The target is a DUF3016 domain-containing protein from Undibacterium.

Target sequence: MKQVLFSLITACVFVGSACAGEAKVSWQELEKFTDIRAANESQQGFQTRIVKEFDLIFADLAKSLPDGYQLEVNVTDLDLAGEVNAANRALRIVKPVSWPRMRFTYTLKNAGNEVLASGKESLKDMGFMSGSRTPSGISSFPYEEKMLHDWFVRQQRAKIFPK

Starting minibinder sequence: DDDDDDYYYLVVADVHFEGTIYQIRFDVPVSMSDEEIYEYSYRKGLRALSKYFGKPISDIENFRLTLYIFRRRIKR

All structures and binding outcomes here are computed predictions, not measurements.

## Mutant 1: Y68K

Y68K, in the binder's third strand, is predicted to strengthen binding. Tyr68 hydrogen-bonds to and rests against the target's Arg133, whereas Lys68 lies against target Pro135. The binder also loses Asp14's salt bridge to Arg133 and Phe70's contact with target Gly137, so the contacts do not readily explain the gain. This mutant becomes the running best.

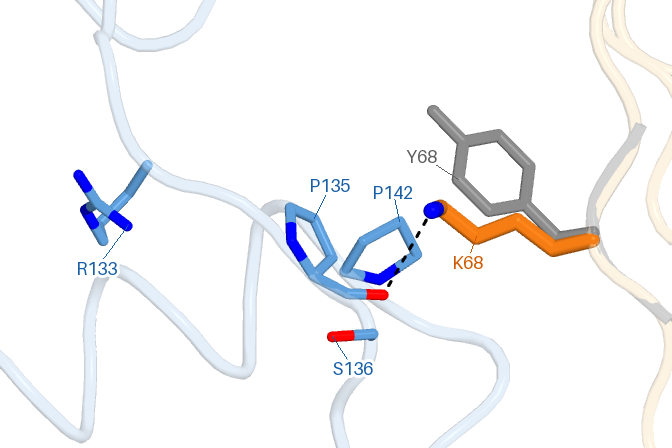
Y68K, with the old side chain in gray, the new one in orange, and target Arg133, Pro135, Ser136 and Pro142 in blue. Dashes in these pictures mark polar contacts in a single prediction; the text goes by what most predictions agree on, which may be fewer bonds.

## Mutant 2: A48R and Y52I

With A48R and Y52I in the binder's first helix, predicted affinity decreases sharply. Ala48 and Tyr52 both touch the target's Leu91, and Tyr52 also reaches its Asn85 and Ile93. The mutant cannot be placed reliably on the target. Disturbed hydrophobic packing is a plausible cause, but neither substitution can be singled out.

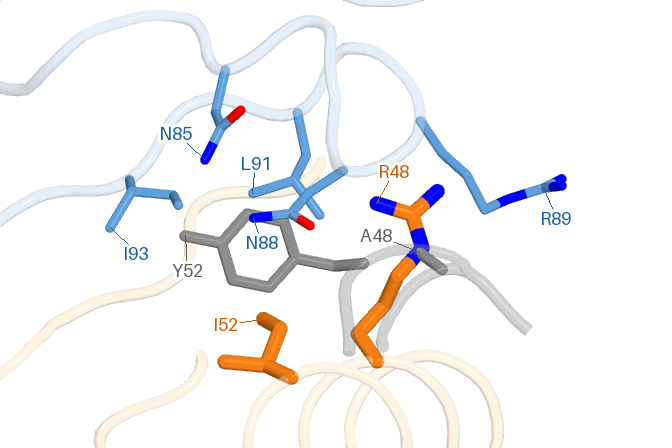
A48R and Y52I with target Asn85, Asn88, Leu91 and Ile93.

## Mutant 3: Y22L

The calculation strongly disfavors Y22L, in the binder's second strand. Tyr22 lies across the target's Leu91 and Ile93, and with leucine no convincing complex emerges. Leucine is also hydrophobic, so this patch may need the reach or flat face of the aromatic ring.

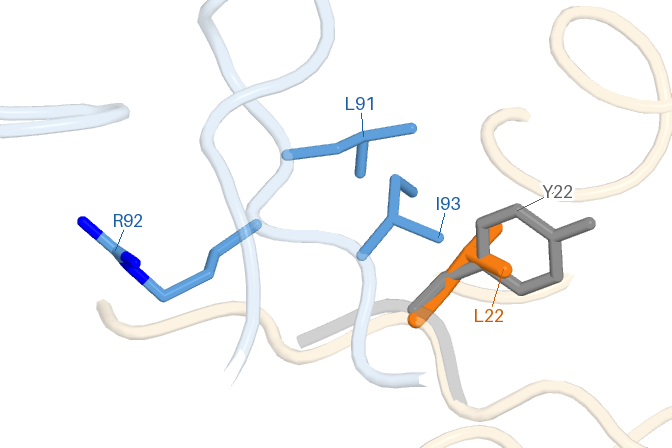
Y22L beside target Leu91, Arg92 and Ile93.

## Mutant 4: A48M and Y52W

Combining A48M and Y52W in the first helix is expected to make a much weaker binder. The original pair shares the target's Leu91, while the mutant has no dependable bound arrangement. Both replacements are hydrophobic but larger, so crowding is possible, although their separate effects are unknown.

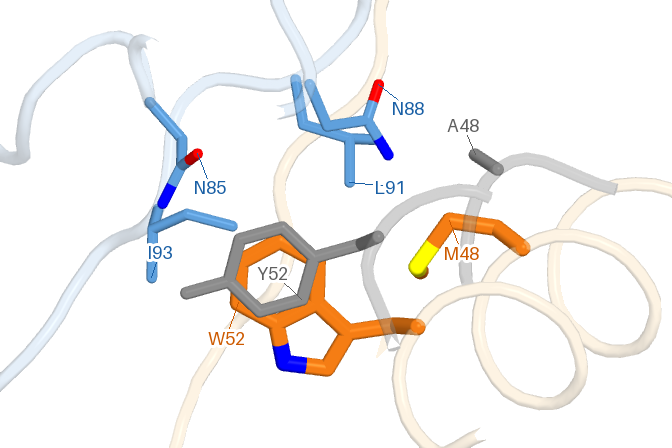
A48M and Y52W with target Asn85, Asn88, Leu91 and Ile93.

## Mutant 5: I21Y

I21Y, in the second strand, is predicted to weaken binding greatly. Ile21 hydrogen-bonds backbone to backbone with the target's Val94 and nestles against both Val94 and target Met129. With tyrosine, the binder's placement becomes uncertain. The longer, more polar side chain may fit poorly where the two backbones must stay close.

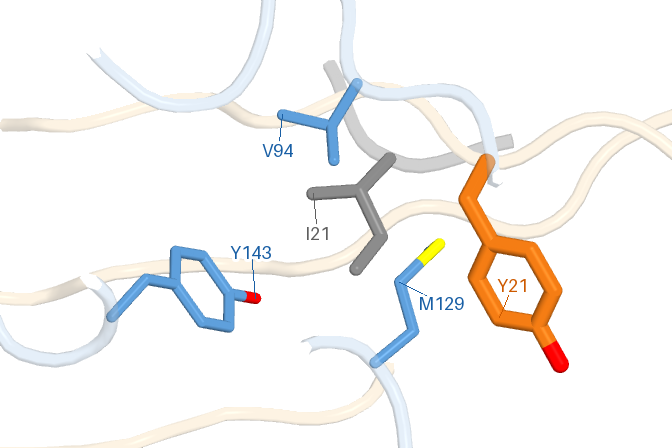
I21Y among target Val94, Met129 and Tyr143.

## Mutant 6: K68V

Back in the third strand, K68V is predicted to be very harmful. Lys68 leans on the target's Pro135, and the valine mutant yields no trustworthy complex. Valine generally suits strands, and this modest contact does not explain so large a drop. Lys68 stays.

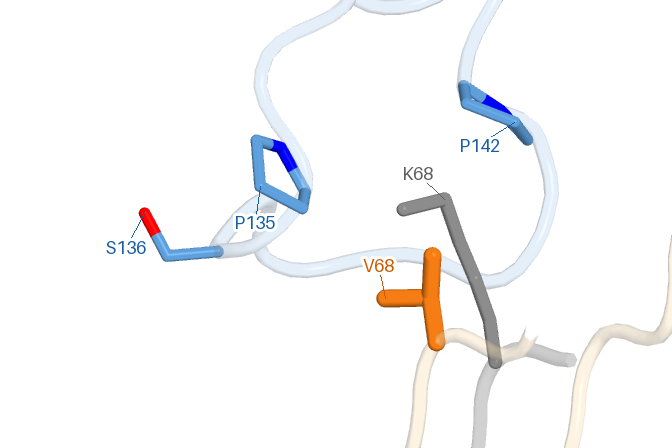
K68V near target Pro135, Ser136 and Pro142.

## Mutant 7: L10H

With L10H in the first strand, predicted affinity increases sharply. Leu10 simply rests against the target's Arg49. His10 keeps that contact and adds a hydrogen bond, while binder Arg25 gains contact with target Glu41. A neutral histidine can both lie against arginine and accept a hydrogen bond from it, which probably suits this polar spot. L10H joins Y68K in the running best.

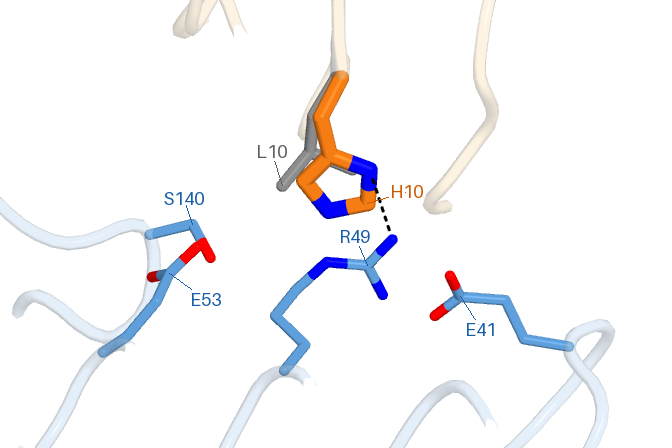
L10H with target Glu41, Arg49, Glu53 and Ser140.

## Mutant 8: Q23A

Q23A, in the second strand, is expected to give a far weaker binder. Gln23 pairs its backbone with that of the target's Arg92 and also lies along that residue. The alanine mutant finds no clear way to sit on the target. Since alanine can still form backbone hydrogen bonds, the glutamine side chain seems to matter in its own right.

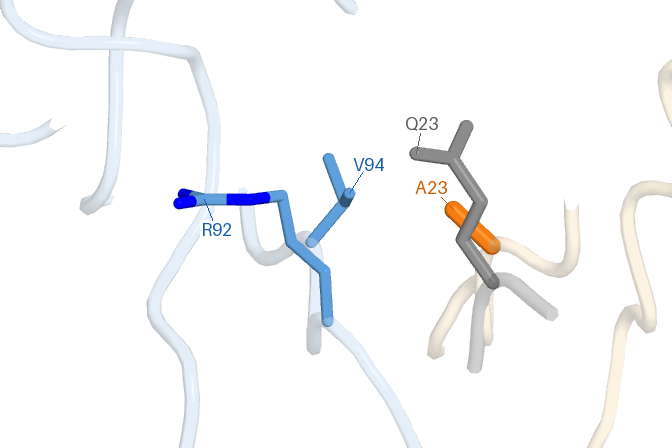
Q23A beside target Arg92 and Val94.

## Mutant 9: R25K

R25K, further along the second strand, is strongly disfavored by the calculation. Arg25 touches the target's Glu41, Phe46 and Phe141, hydrogen-bonds to the side chain and backbone of its Ser140, and makes a backbone hydrogen bond to its Asn40. Lys25 keeps only the bond to the Ser140 backbone.

New contacts from binder Val12 to target Ser140 and from binder Ala48 to target Asn88 do not compensate. The charge is unchanged, which suggests that arginine's flat guanidinium group, rich in hydrogen-bond donors, is what fits here.

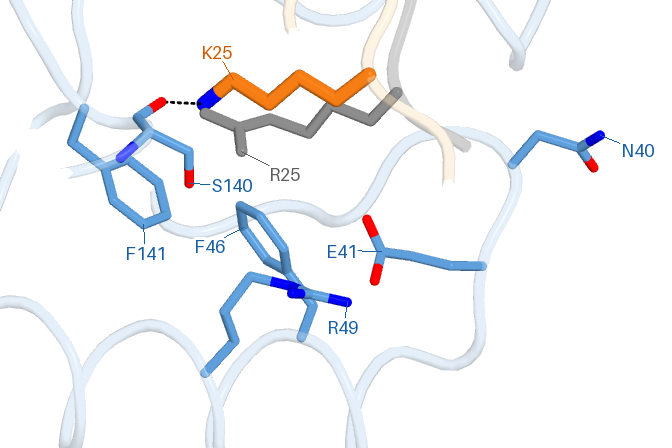
R25K among target Asn40, Glu41, Phe46, Ser140 and Phe141.

## Mutant 10: I24Q and I69S

Together, I24Q in the second strand and I69S in the third leave predicted affinity about the same. Gln24 touches the target's Leu91 as Ile24 does, and position 69 has no lasting target contact with either side chain. Binder Arg25 loses contact with target Glu41, and binder Asp27 loses a salt bridge to target Arg49, at no evident net cost. The running best is unchanged.

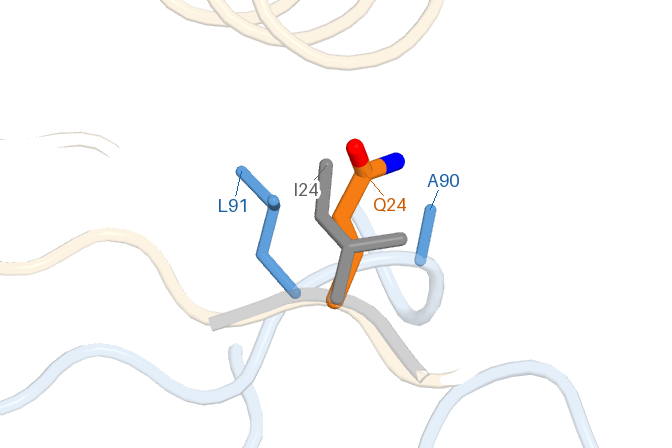
I24Q next to target Ala90 and Leu91.

## Mutant 11: R71P

R71P, in the third strand, is predicted to be harmless but brings no gain. Neither residue engages the target steadily. Proline often disrupts strands, yet it appears tolerated here, even though binder Ile21 loses its packing against target Val94. The mutant is set aside.

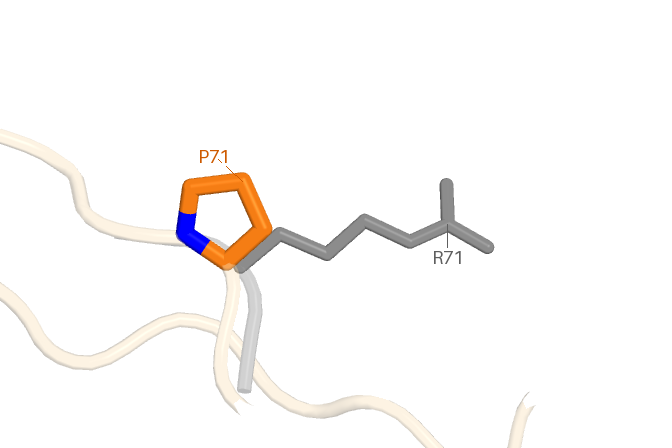
R71P, with no target residue close enough to draw.

## Mutant 12: I57K

The calculation is indifferent to I57K, in a binder loop. Neither isoleucine nor lysine makes a persistent target contact, which may be why. Binder Arg72 gains a hydrogen bond to the backbone of target Ile138 without clear benefit, and Ile57 is retained.

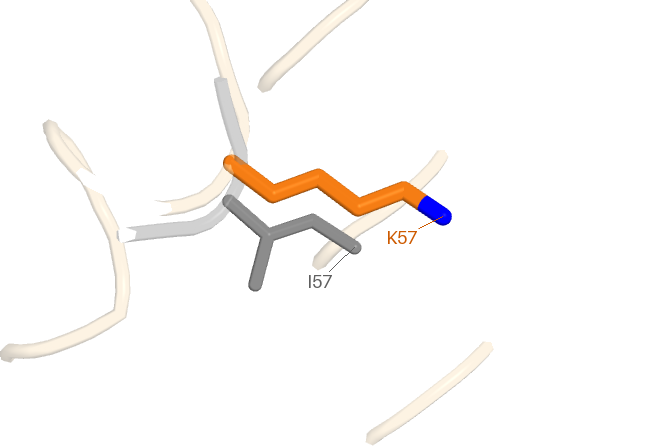
I57K, with no target residue near enough to show.

## Mutant 13: R25Q

R25Q, in the second strand, is predicted to weaken binding substantially. Gln25 hydrogen-bonds to the target's Arg49 but gives up arginine's network with target Asn40, Glu41, Phe46, Ser140 and Phe141. Binder Asp27 also loses its salt bridge to Arg49, while binder Val12 gains contact with Ser140. Like lysine, glutamine apparently cannot match arginine's combination of reach, shape and hydrogen bonding.

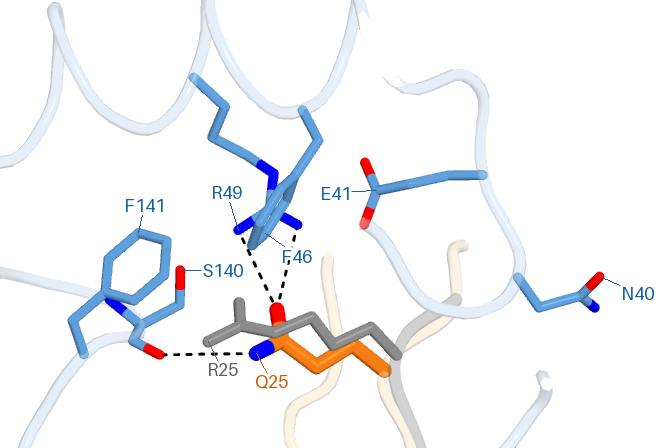
R25Q among target Asn40, Glu41, Phe46, Arg49, Ser140 and Phe141.

## Mutant 14: A48K and K68P

When A48K in the first helix is paired with K68P in the third strand, predicted affinity decreases. Lys48 keeps alanine's contact with the target's Leu91. Lys68 has no steady partner in the running best, and Pro68 only grazes target Arg133 and Pro135.

Elsewhere, binder His10 loses its hydrogen bond to target Arg49, and binder Arg25 loses target Asn40 and Glu41. These losses may outweigh new contacts from binder Val12, Asp14 and Phe70 to target Ser140, Tyr143 and Pro142, respectively. Neither substitution can be blamed alone, and neither is kept.

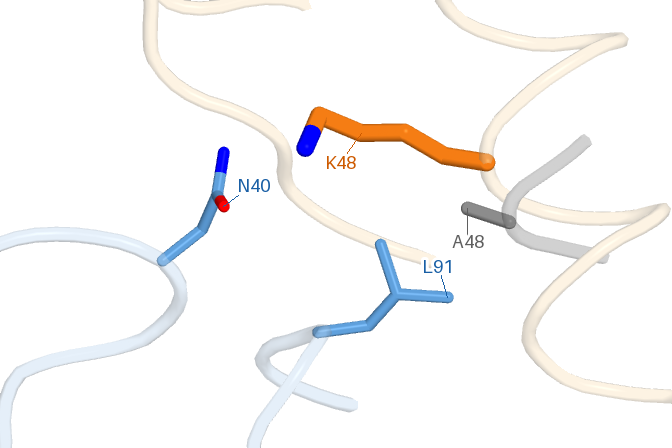
A48K with target Asn40 and Leu91.

## Mutant 15: Q23W

Q23W, in the second strand, is predicted to be highly harmful. Gln23's pairing with the target's Arg92 gives way to a poorly defined complex. With both alanine and tryptophan disfavored, this position may need a slender, polar side chain of intermediate size.

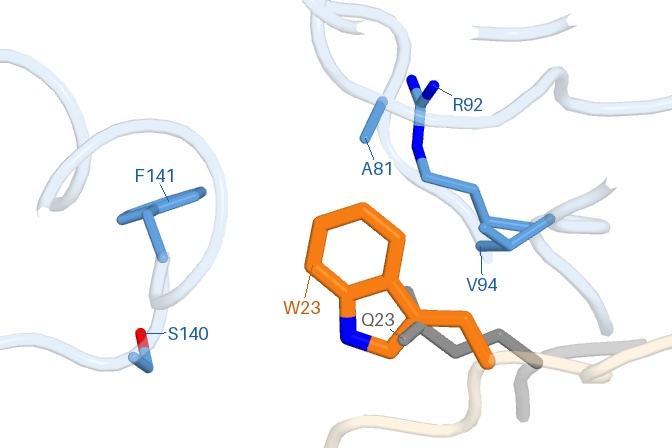
Q23W with target Ala81, Arg92, Val94, Ser140 and Phe141.

## Mutant 16: I24Q and R71P

Pairing I24Q in the second strand with R71P in the third is predicted to strengthen binding. Gln24 preserves isoleucine's contact with the target's Leu91, and now also touches its Asn40 and hydrogen-bonds to the backbone of its Ala90. Position 71 still lacks a steady target contact, while binder Arg72 gains a hydrogen bond to the backbone of target Ile138.

Glutamine's amide offers a plausible explanation. However, R71P alone and I24Q with I69S are both neutral, so the gain belongs to the combination, which becomes the running best.

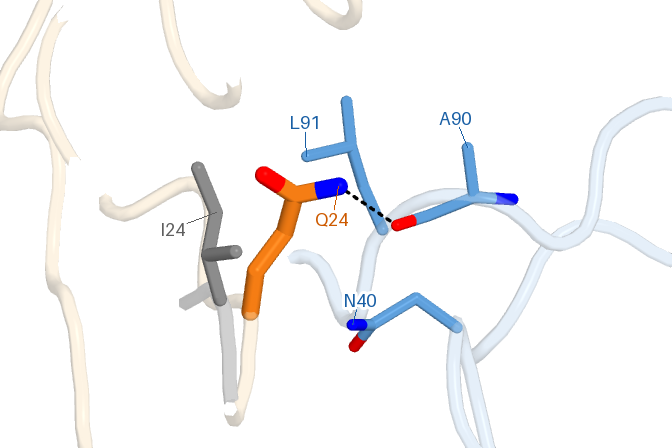
I24Q with target Asn40, Ala90 and Leu91.

## What the predictions favor

The best design overall carries L10H, I24Q, Y68K and R71P. Its interface is modelled with confidence, and it is expected to be a much stronger binder than the starting design.

Final sequence: DDDDDDYYYHVVADVHFEGTIYQQRFDVPVSMSDEEIYEYSYRKGLRALSKYFGKPISDIENFRLTLKIFPRRIKR

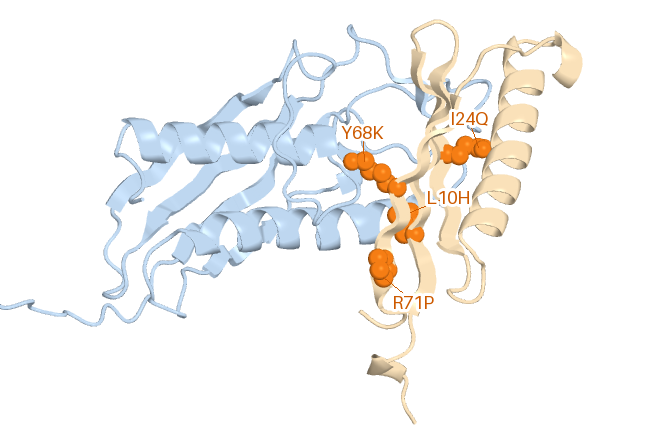
The final complex, with the target in pale blue, the binder in pale orange and the side chains that differ from the start as orange spheres.

The predictions favor a binder whose second strand pairs, through Ile21 and Gln23, with the backbone of the target's Val94 and Arg92. Along that strand they prefer a branched hydrophobic isoleucine at 21, an aromatic tyrosine at 22, glutamine at 23, and arginine at 25 to meet target Phe46, Ser140 and Phe141. In the binder's helix, small Ala48 and aromatic Tyr52 help cover the target's hydrophobic patch at Leu91 and Ile93.

Around this core, the calculation favors side chains that keep their packing and add hydrogen bonds: His10 against target Arg49, and Gln24, when accompanied by Pro71, against target Ala90 and Leu91. Binder Asp27 and Arg72 supply opposite charges to target Arg49 and Glu53. Lysine is preferred at binder position 68 for unclear reasons, while positions 57, 69 and 71 tolerate the changes tried.

The predictions argue against adding bulk at binder position 21, replacing the ring at 22 with leucine, shrinking or enlarging Gln23, changing Ala48 and Tyr52 together, putting valine at 68, or treating lysine or glutamine as a stand-in for Arg25.